The target is a rhodanese domain-containing protein from Gnathostomata: MADCLILNVFCVDSEVSYKQLKTMFPSSSIQLFDVRNPDEFEAGHIPGSTNVPLGELQEALRLSSDQFKQRFGVRAPHKEDSSIVVYCQRGRRSATALDIMWALGFSRARHYAGGYSDWVQREEQ

The starting binder is an antibody Fv: VH: QITLKESGPTLVKPTQTLTLTCTVSGFSLTKYSVHWIRQPPGKALEWLGVIYLKGGTYYNAAFMSRLTITKDNSKNQVVLTMNNMDPVDTATYYCARKSGDANALDYWGQGTLVTVSS VL: DIQMTQSPSSLSASVGDRVTITCKASQDIYDQLAWYQQKPGKAPKLLIYDNDERFTGVPDRFSGSGYGTDFTFTISSLQPEDIATYFCQQSLSRSITFGQGTKLEIK

Binder residues are marked HC (heavy chain) or LC (light chain), and unmarked residues belong to the target. Numbering runs sequentially along each chain and follows no antibody convention. Every structure and every change in binding described here is a computational prediction, unconfirmed by measurement.

The site has an acidic side and a basic side. On the acidic helix, Asp39 forms a salt bridge with HC Lys98, HC Tyr52 lies against Asp39 and Glu42, and HC Leu53 covers Ala43. On the basic side, Arg90 pairs with LC Asp50, and Arg92 with LC Asp31, LC Asp52 and LC Glu53. Nearby, LC Tyr30 rests on a largely nonpolar patch formed by Leu54, Thr96 and Ile100. This design is the first baseline.

## Step 1: A phenylalanine and two glycines

With HC Y52F, LC D31G and LC D50G, the design is predicted to bind much more weakly, and the baseline stands. The variant cannot be placed reliably on the target, so only the old contacts are known. The glycines remove carboxylates that pair with Arg92 and Arg90, while phenylalanine removes just a hydroxyl. The lost charges seem the likelier cause, although the mutations are not tested separately.

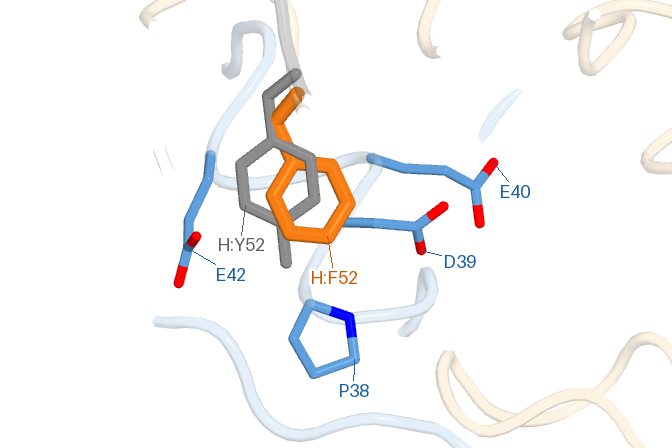
HC Y52F, overlaid on the earlier design's pose near Pro38, Asp39, Glu40 and Glu42, with the old side chain gray, the new one orange and target residues blue. The close-ups each come from a single predicted structure, whose polar contacts are dashed; the discussion ignores those that don't recur across predictions.

## Step 2: Mutations in three loops

HC Y52K, LC D50S and LC S93Y make the modelled interface deteriorate sharply, and none is kept. Again no dependable pose emerges. Serine cannot reproduce the salt bridge from LC Asp50 to Arg90, lysine replaces a ring lying on the acidic helix, and tyrosine adds bulk where LC Ser93 has no lasting contact. Any of these could contribute.

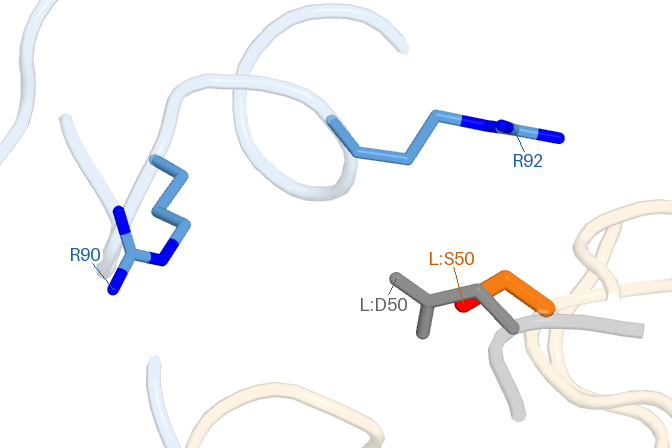
LC D50S beside Arg90 and Arg92.

## Step 3: HC positions 56 and 103

The variant carrying HC G56S and HC N103Y is predicted to bind more tightly and becomes the baseline. HC Ser56 just reaches Glu42, where glycine makes no steady contact. HC Tyr103 trades the asparagine's contact with Arg93 for contacts with Asn37 and Asp39, including a hydrogen bond to the latter.

Elsewhere, HC Asp101 settles against Arg90, while the salt bridge from HC Lys98 to Asp39 and the backbone hydrogen bond between LC Ser91 and Asn37 disappear. This comparison cannot assign the gain to either mutation.

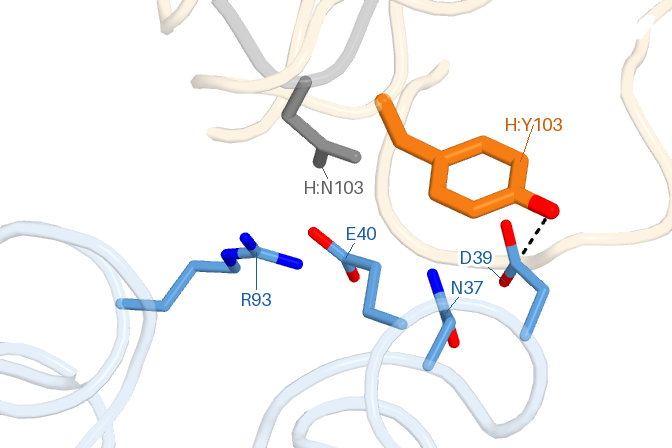
HC N103Y among Asn37, Asp39, Glu40 and Arg93.

## Step 4: Threonine at HC 100

HC G100T leaves predicted binding about the same and is not adopted here. Threonine, like glycine, only grazes Glu40 and Gln89, so the added side chain appears to find little to grip. HC Lys98 loses the packing and salt bridge that it has with Glu40 in the baseline, at no evident net cost.

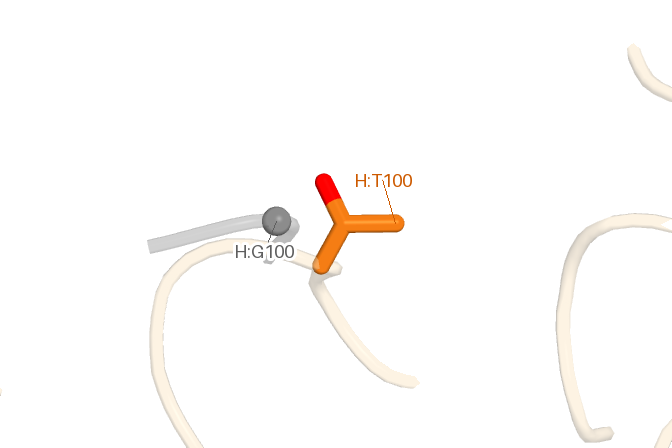
HC G100T, with no target residue near enough to be drawn.

## Step 5: An arginine and two threonines

When HC Y52R and HC L53T accompany HC G100T, the modelled interface improves, and all three enter the baseline. The old tyrosine rests against Asp39, whereas HC Arg52 stretches along Pro38, Asp39 and Glu42 and forms a salt bridge with Asp39. HC Thr53 retains leucine's contact with Ala43 and adds hydrogen bonds to the backbone of Glu42 and Ala43.

Neighbours join in: HC Ser33 meets Asp39, HC His35 hydrogen-bonds to it, and HC Lys54 makes a backbone hydrogen bond with Glu42. HC Tyr103 loses its bond to Asp39, and HC Lys98 again leaves Glu40. Since HC G100T alone is neutral, the gain probably comes from one or both of the other mutations, which offer positive charge and hydrogen-bond donors to a helix rich in acceptors.

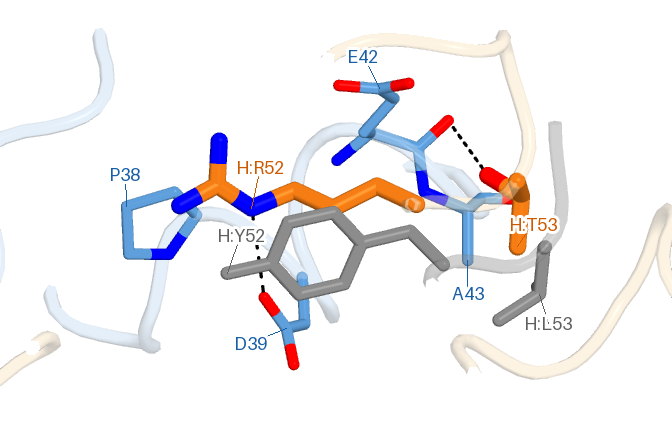
HC Y52R and HC L53T against Pro38, Asp39, Glu42 and Ala43.

## Step 6: Histidine and lysine

Combining HC R52H with HC Y103K gives a design predicted to bind far more weakly, so the baseline holds. Histidine, shorter and mostly neutral, still touches Asp39 and Glu42 but gives up Pro38 and the salt bridge. HC Ser33 and HC His35 also lose their hydrogen bonds to Asp39. HC Lys103 abandons the tyrosine's contact with Asn37 and puts a positive charge beside Arg93. Lost attraction and added repulsion may both be at work.

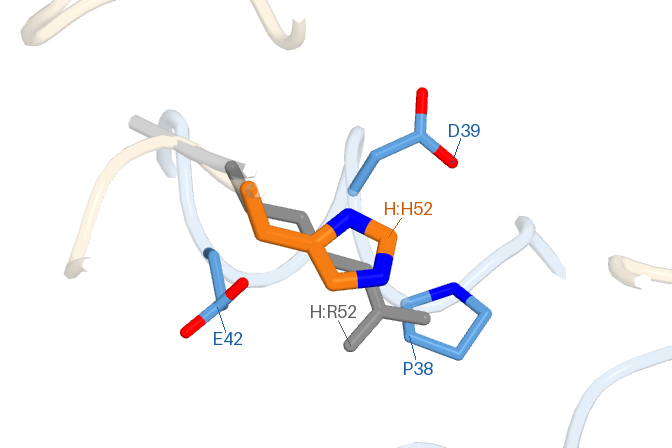
HC R52H next to Pro38, Asp39 and Glu42.

## Step 7: Branched nonpolar side chains

After HC T53V, HC T100V and HC Y103I, the modelled interface is about as good as before, and the baseline is retained. HC Val53 lies against Glu42 and Ala43 without threonine's hydrogen bonds, and HC Val100 merely brushes Glu40. HC Ile103 contacts Glu40 and Arg93 instead of Asn37, while HC Lys98 gains contact with Asp39. Either the hydrogen bonds of HC Thr53 are worth little, or the new packing compensates for them.

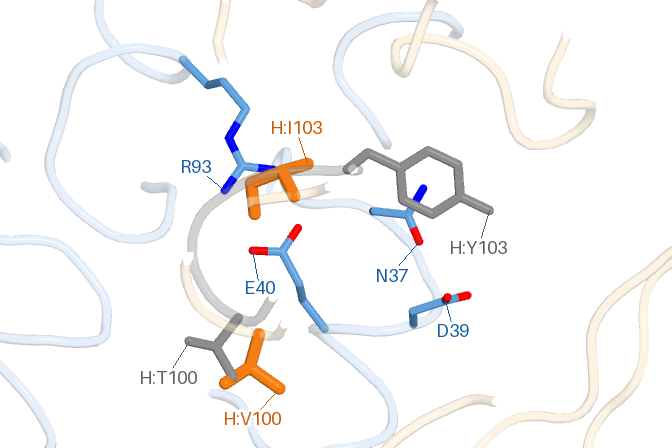
HC Y103I and HC T100V with Asn37, Asp39, Glu40 and Arg93.

## Step 8: Lysine, glutamate and glutamine

The set HC R52K, HC Y103E and LC L92Q is predicted to bind much more weakly and is dropped. Its placement is too uncertain to reveal new contacts. Lysine preserves arginine's charge but lacks its broad, hydrogen-bonding guanidinium group. Glutamate brings negative charge near the acidic helix, and glutamine makes the side chain that covers Leu54 and Gly55 polar. Their shares in the loss are unknown.

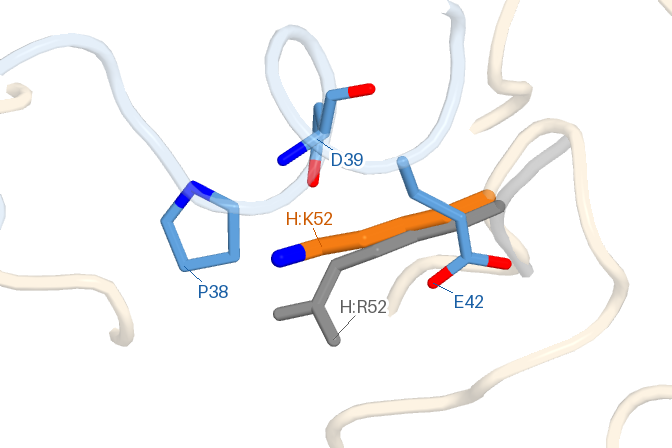
HC R52K, superimposed on the earlier design's pose, with Pro38, Asp39 and Glu42.

## Step 9: Asparagine at HC 103

HC Y103N restores the starting residue, and the modelled interface improves, giving a new baseline. Asparagine leaves the tyrosine's partner, Asn37, to lie against Arg93, and HC Thr100 gains a backbone hydrogen bond with Gln89. Because the tyrosine has already lost its bond to Asp39 in step 5, its bulk may no longer be useful, and a small neutral residue may let the loop sit better. A residue's value can depend on what has changed around it.

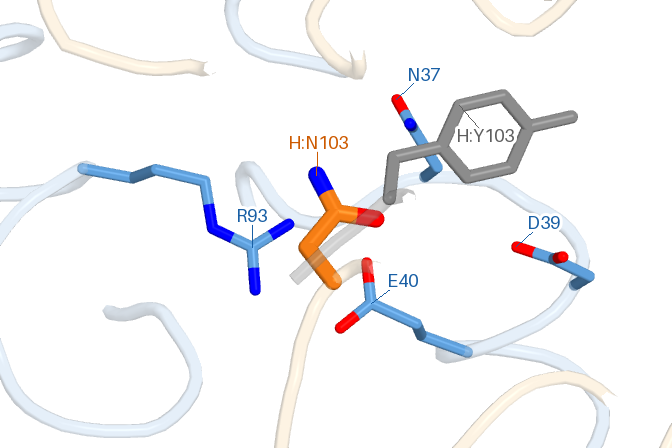
HC Y103N amid Asn37, Asp39, Glu40 and Arg93.

## Step 10: HC positions 33, 52 and 53

Under HC S33T, HC R52Y and HC T53S, the modelled interface deteriorates greatly, and the mutations are discarded. Tyrosine touches the same residues as arginine, but the surrounding hydrogen bonds thin out. HC Thr33 contacts Asp39 without serine's hydrogen bond, and HC Ser53 bonds to Glu42 but no longer to Ala43. HC His35 loses its bond to Asp39, and HC Gly55 and HC Ser56 lose their backbone bonds with Glu42. Erosion of this network plausibly explains the result.

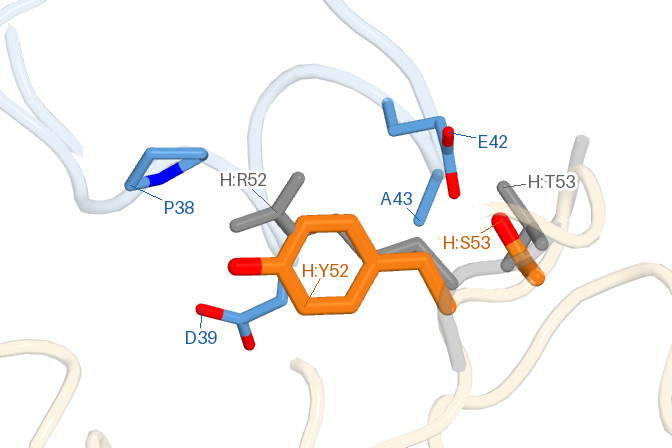
HC R52Y and HC T53S facing Pro38, Asp39, Glu42 and Ala43.

## Step 11: Tryptophan at HC 52

With HC R52W alone, the design is predicted to bind far more weakly, so arginine stays. Tryptophan also covers Pro38, Asp39 and Glu42, yet HC His35 no longer hydrogen-bonds to Asp39. HC Thr53 exchanges its bonds to the backbone of Glu42 and Ala43 for a different backbone bond with Glu42.

This step isolates the position and suggests that covering the surface is not enough. Although arginine shows no salt bridge in the current baseline, its charge probably suits the acidic helix, and its flexibility may help its neighbours reach their partners.

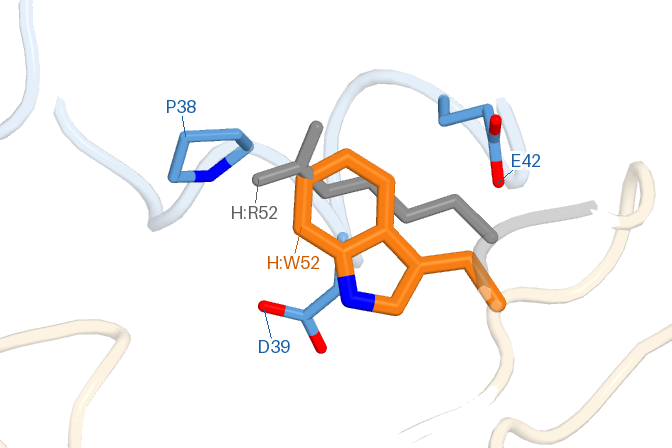
HC R52W over Pro38, Asp39 and Glu42.

## Step 12: HC 101 and LC 30

HC D101F and LC Y30R together cause the modelled interface to deteriorate severely, and neither is carried forward. Phenylalanine touches Arg90 but cannot replace aspartate's salt bridge. LC Arg30 still reaches Thr96 and Ile100 but loses Leu54, and it brings a charge onto a largely nonpolar patch. Both look like chemical mismatches, though either could dominate.

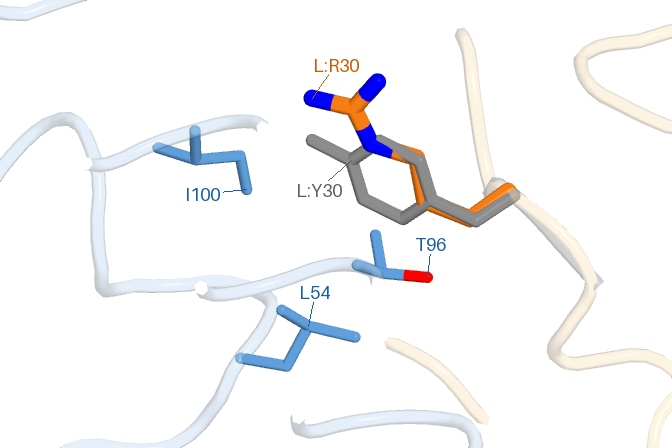
LC Y30R beside Leu54, Thr96 and Ile100.

## Step 13: HC positions 98 and 101

A design with HC K98N and HC D101T is predicted to bind much more weakly, leaving the baseline in place. The salt bridge from HC Lys98 to Asp39 becomes a simple contact, and that from HC Asp101 to Arg90 gives way to a backbone hydrogen bond. HC residues 53 to 55 also lose some of their hold on Glu42 and Ala43. New hydrogen bonds, from HC Asn103 to Asn37 and from LC Tyr67 to Thr96, apparently cannot make up the difference.

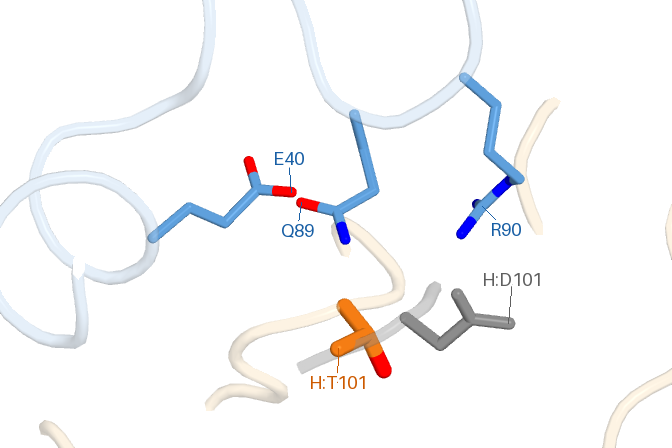
HC D101T near Glu40, Gln89 and Arg90.

## Step 14: Valine and isoleucine

HC R52V with LC L92I is predicted to bind more weakly and is set aside. Isoleucine preserves leucine's contacts with Leu54 and Gly55. Valine touches Asp39, Glu42 and Ala43 but not Pro38, and the hydrogen bonds from HC His35 and HC Thr53 vanish. HC Tyr58 gains packing against Asp39, as does LC Asp50 against Arg92. The lost bonds point toward the removal of arginine, though this pair does not isolate it.

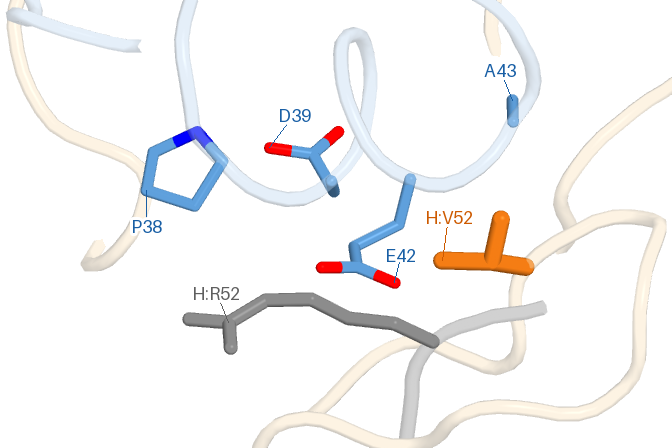
HC R52V with Pro38, Asp39, Glu42 and Ala43.

## The resulting design

The best design overall is the baseline from step 9: VH: QITLKESGPTLVKPTQTLTLTCTVSGFSLTKYSVHWIRQPPGKALEWLGVIRTKGSTYYNAAFMSRLTITKDNSKNQVVLTMNNMDPVDTATYYCARKSTDANALDYWGQGTLVTVSS VL: DIQMTQSPSSLSASVGDRVTITCKASQDIYDQLAWYQQKPGKAPKLLIYDNDERFTGVPDRFSGSGYGTDFTFTISSLQPEDIATYFCQQSLSRSITFGQGTKLEIK

It differs from the start by HC Y52R, HC L53T, HC G56S and HC G100T. It is predicted to bind far more tightly than the starting Fv, and its interface is modelled with confidence.

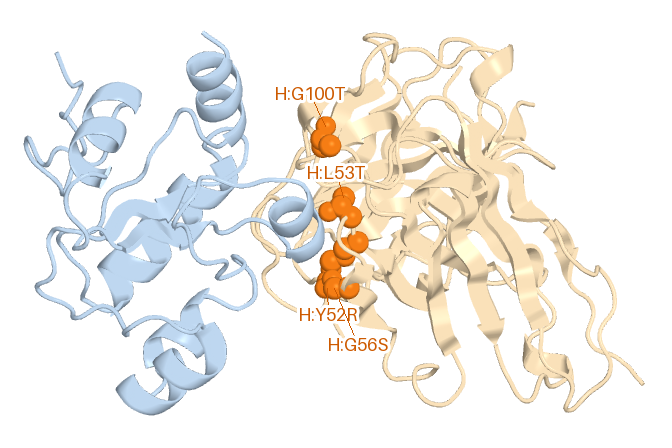
The whole final complex, with the target pale blue, the binder pale orange and the side chains that differ from the start as orange spheres.

## What the target asks of a binder

At the acidic helix, the predictions favor arginine at HC 52 surrounded by polar partners: HC Ser33, HC His35 and HC Lys98 for Asp39, and the loop from HC Thr53 to HC Ser56 for Glu42. Every variant that replaces this arginine is predicted to bind more weakly, although only tryptophan is tested alone.

On the basic side they favor carboxylates, with HC Asp101 facing Arg90 and the acidic residues at LC 31, 50, 52 and 53 around Arg92. The patch around Leu54 appears to suit the aromatic LC Tyr30 and the aliphatic LC Leu92. These preferences rest on modelled contacts and combined mutations, so they are less firmly isolated.

HC 100 tolerates several small residues, HC 53 accepts valine in one combination, and HC 103 favors asparagine over tyrosine in the final setting. The models argue against removing salt-bridge partners, placing charge at HC 103 or LC 30, and swapping HC Arg52 for a ring that covers the same surface without preserving the hydrogen bonds around it.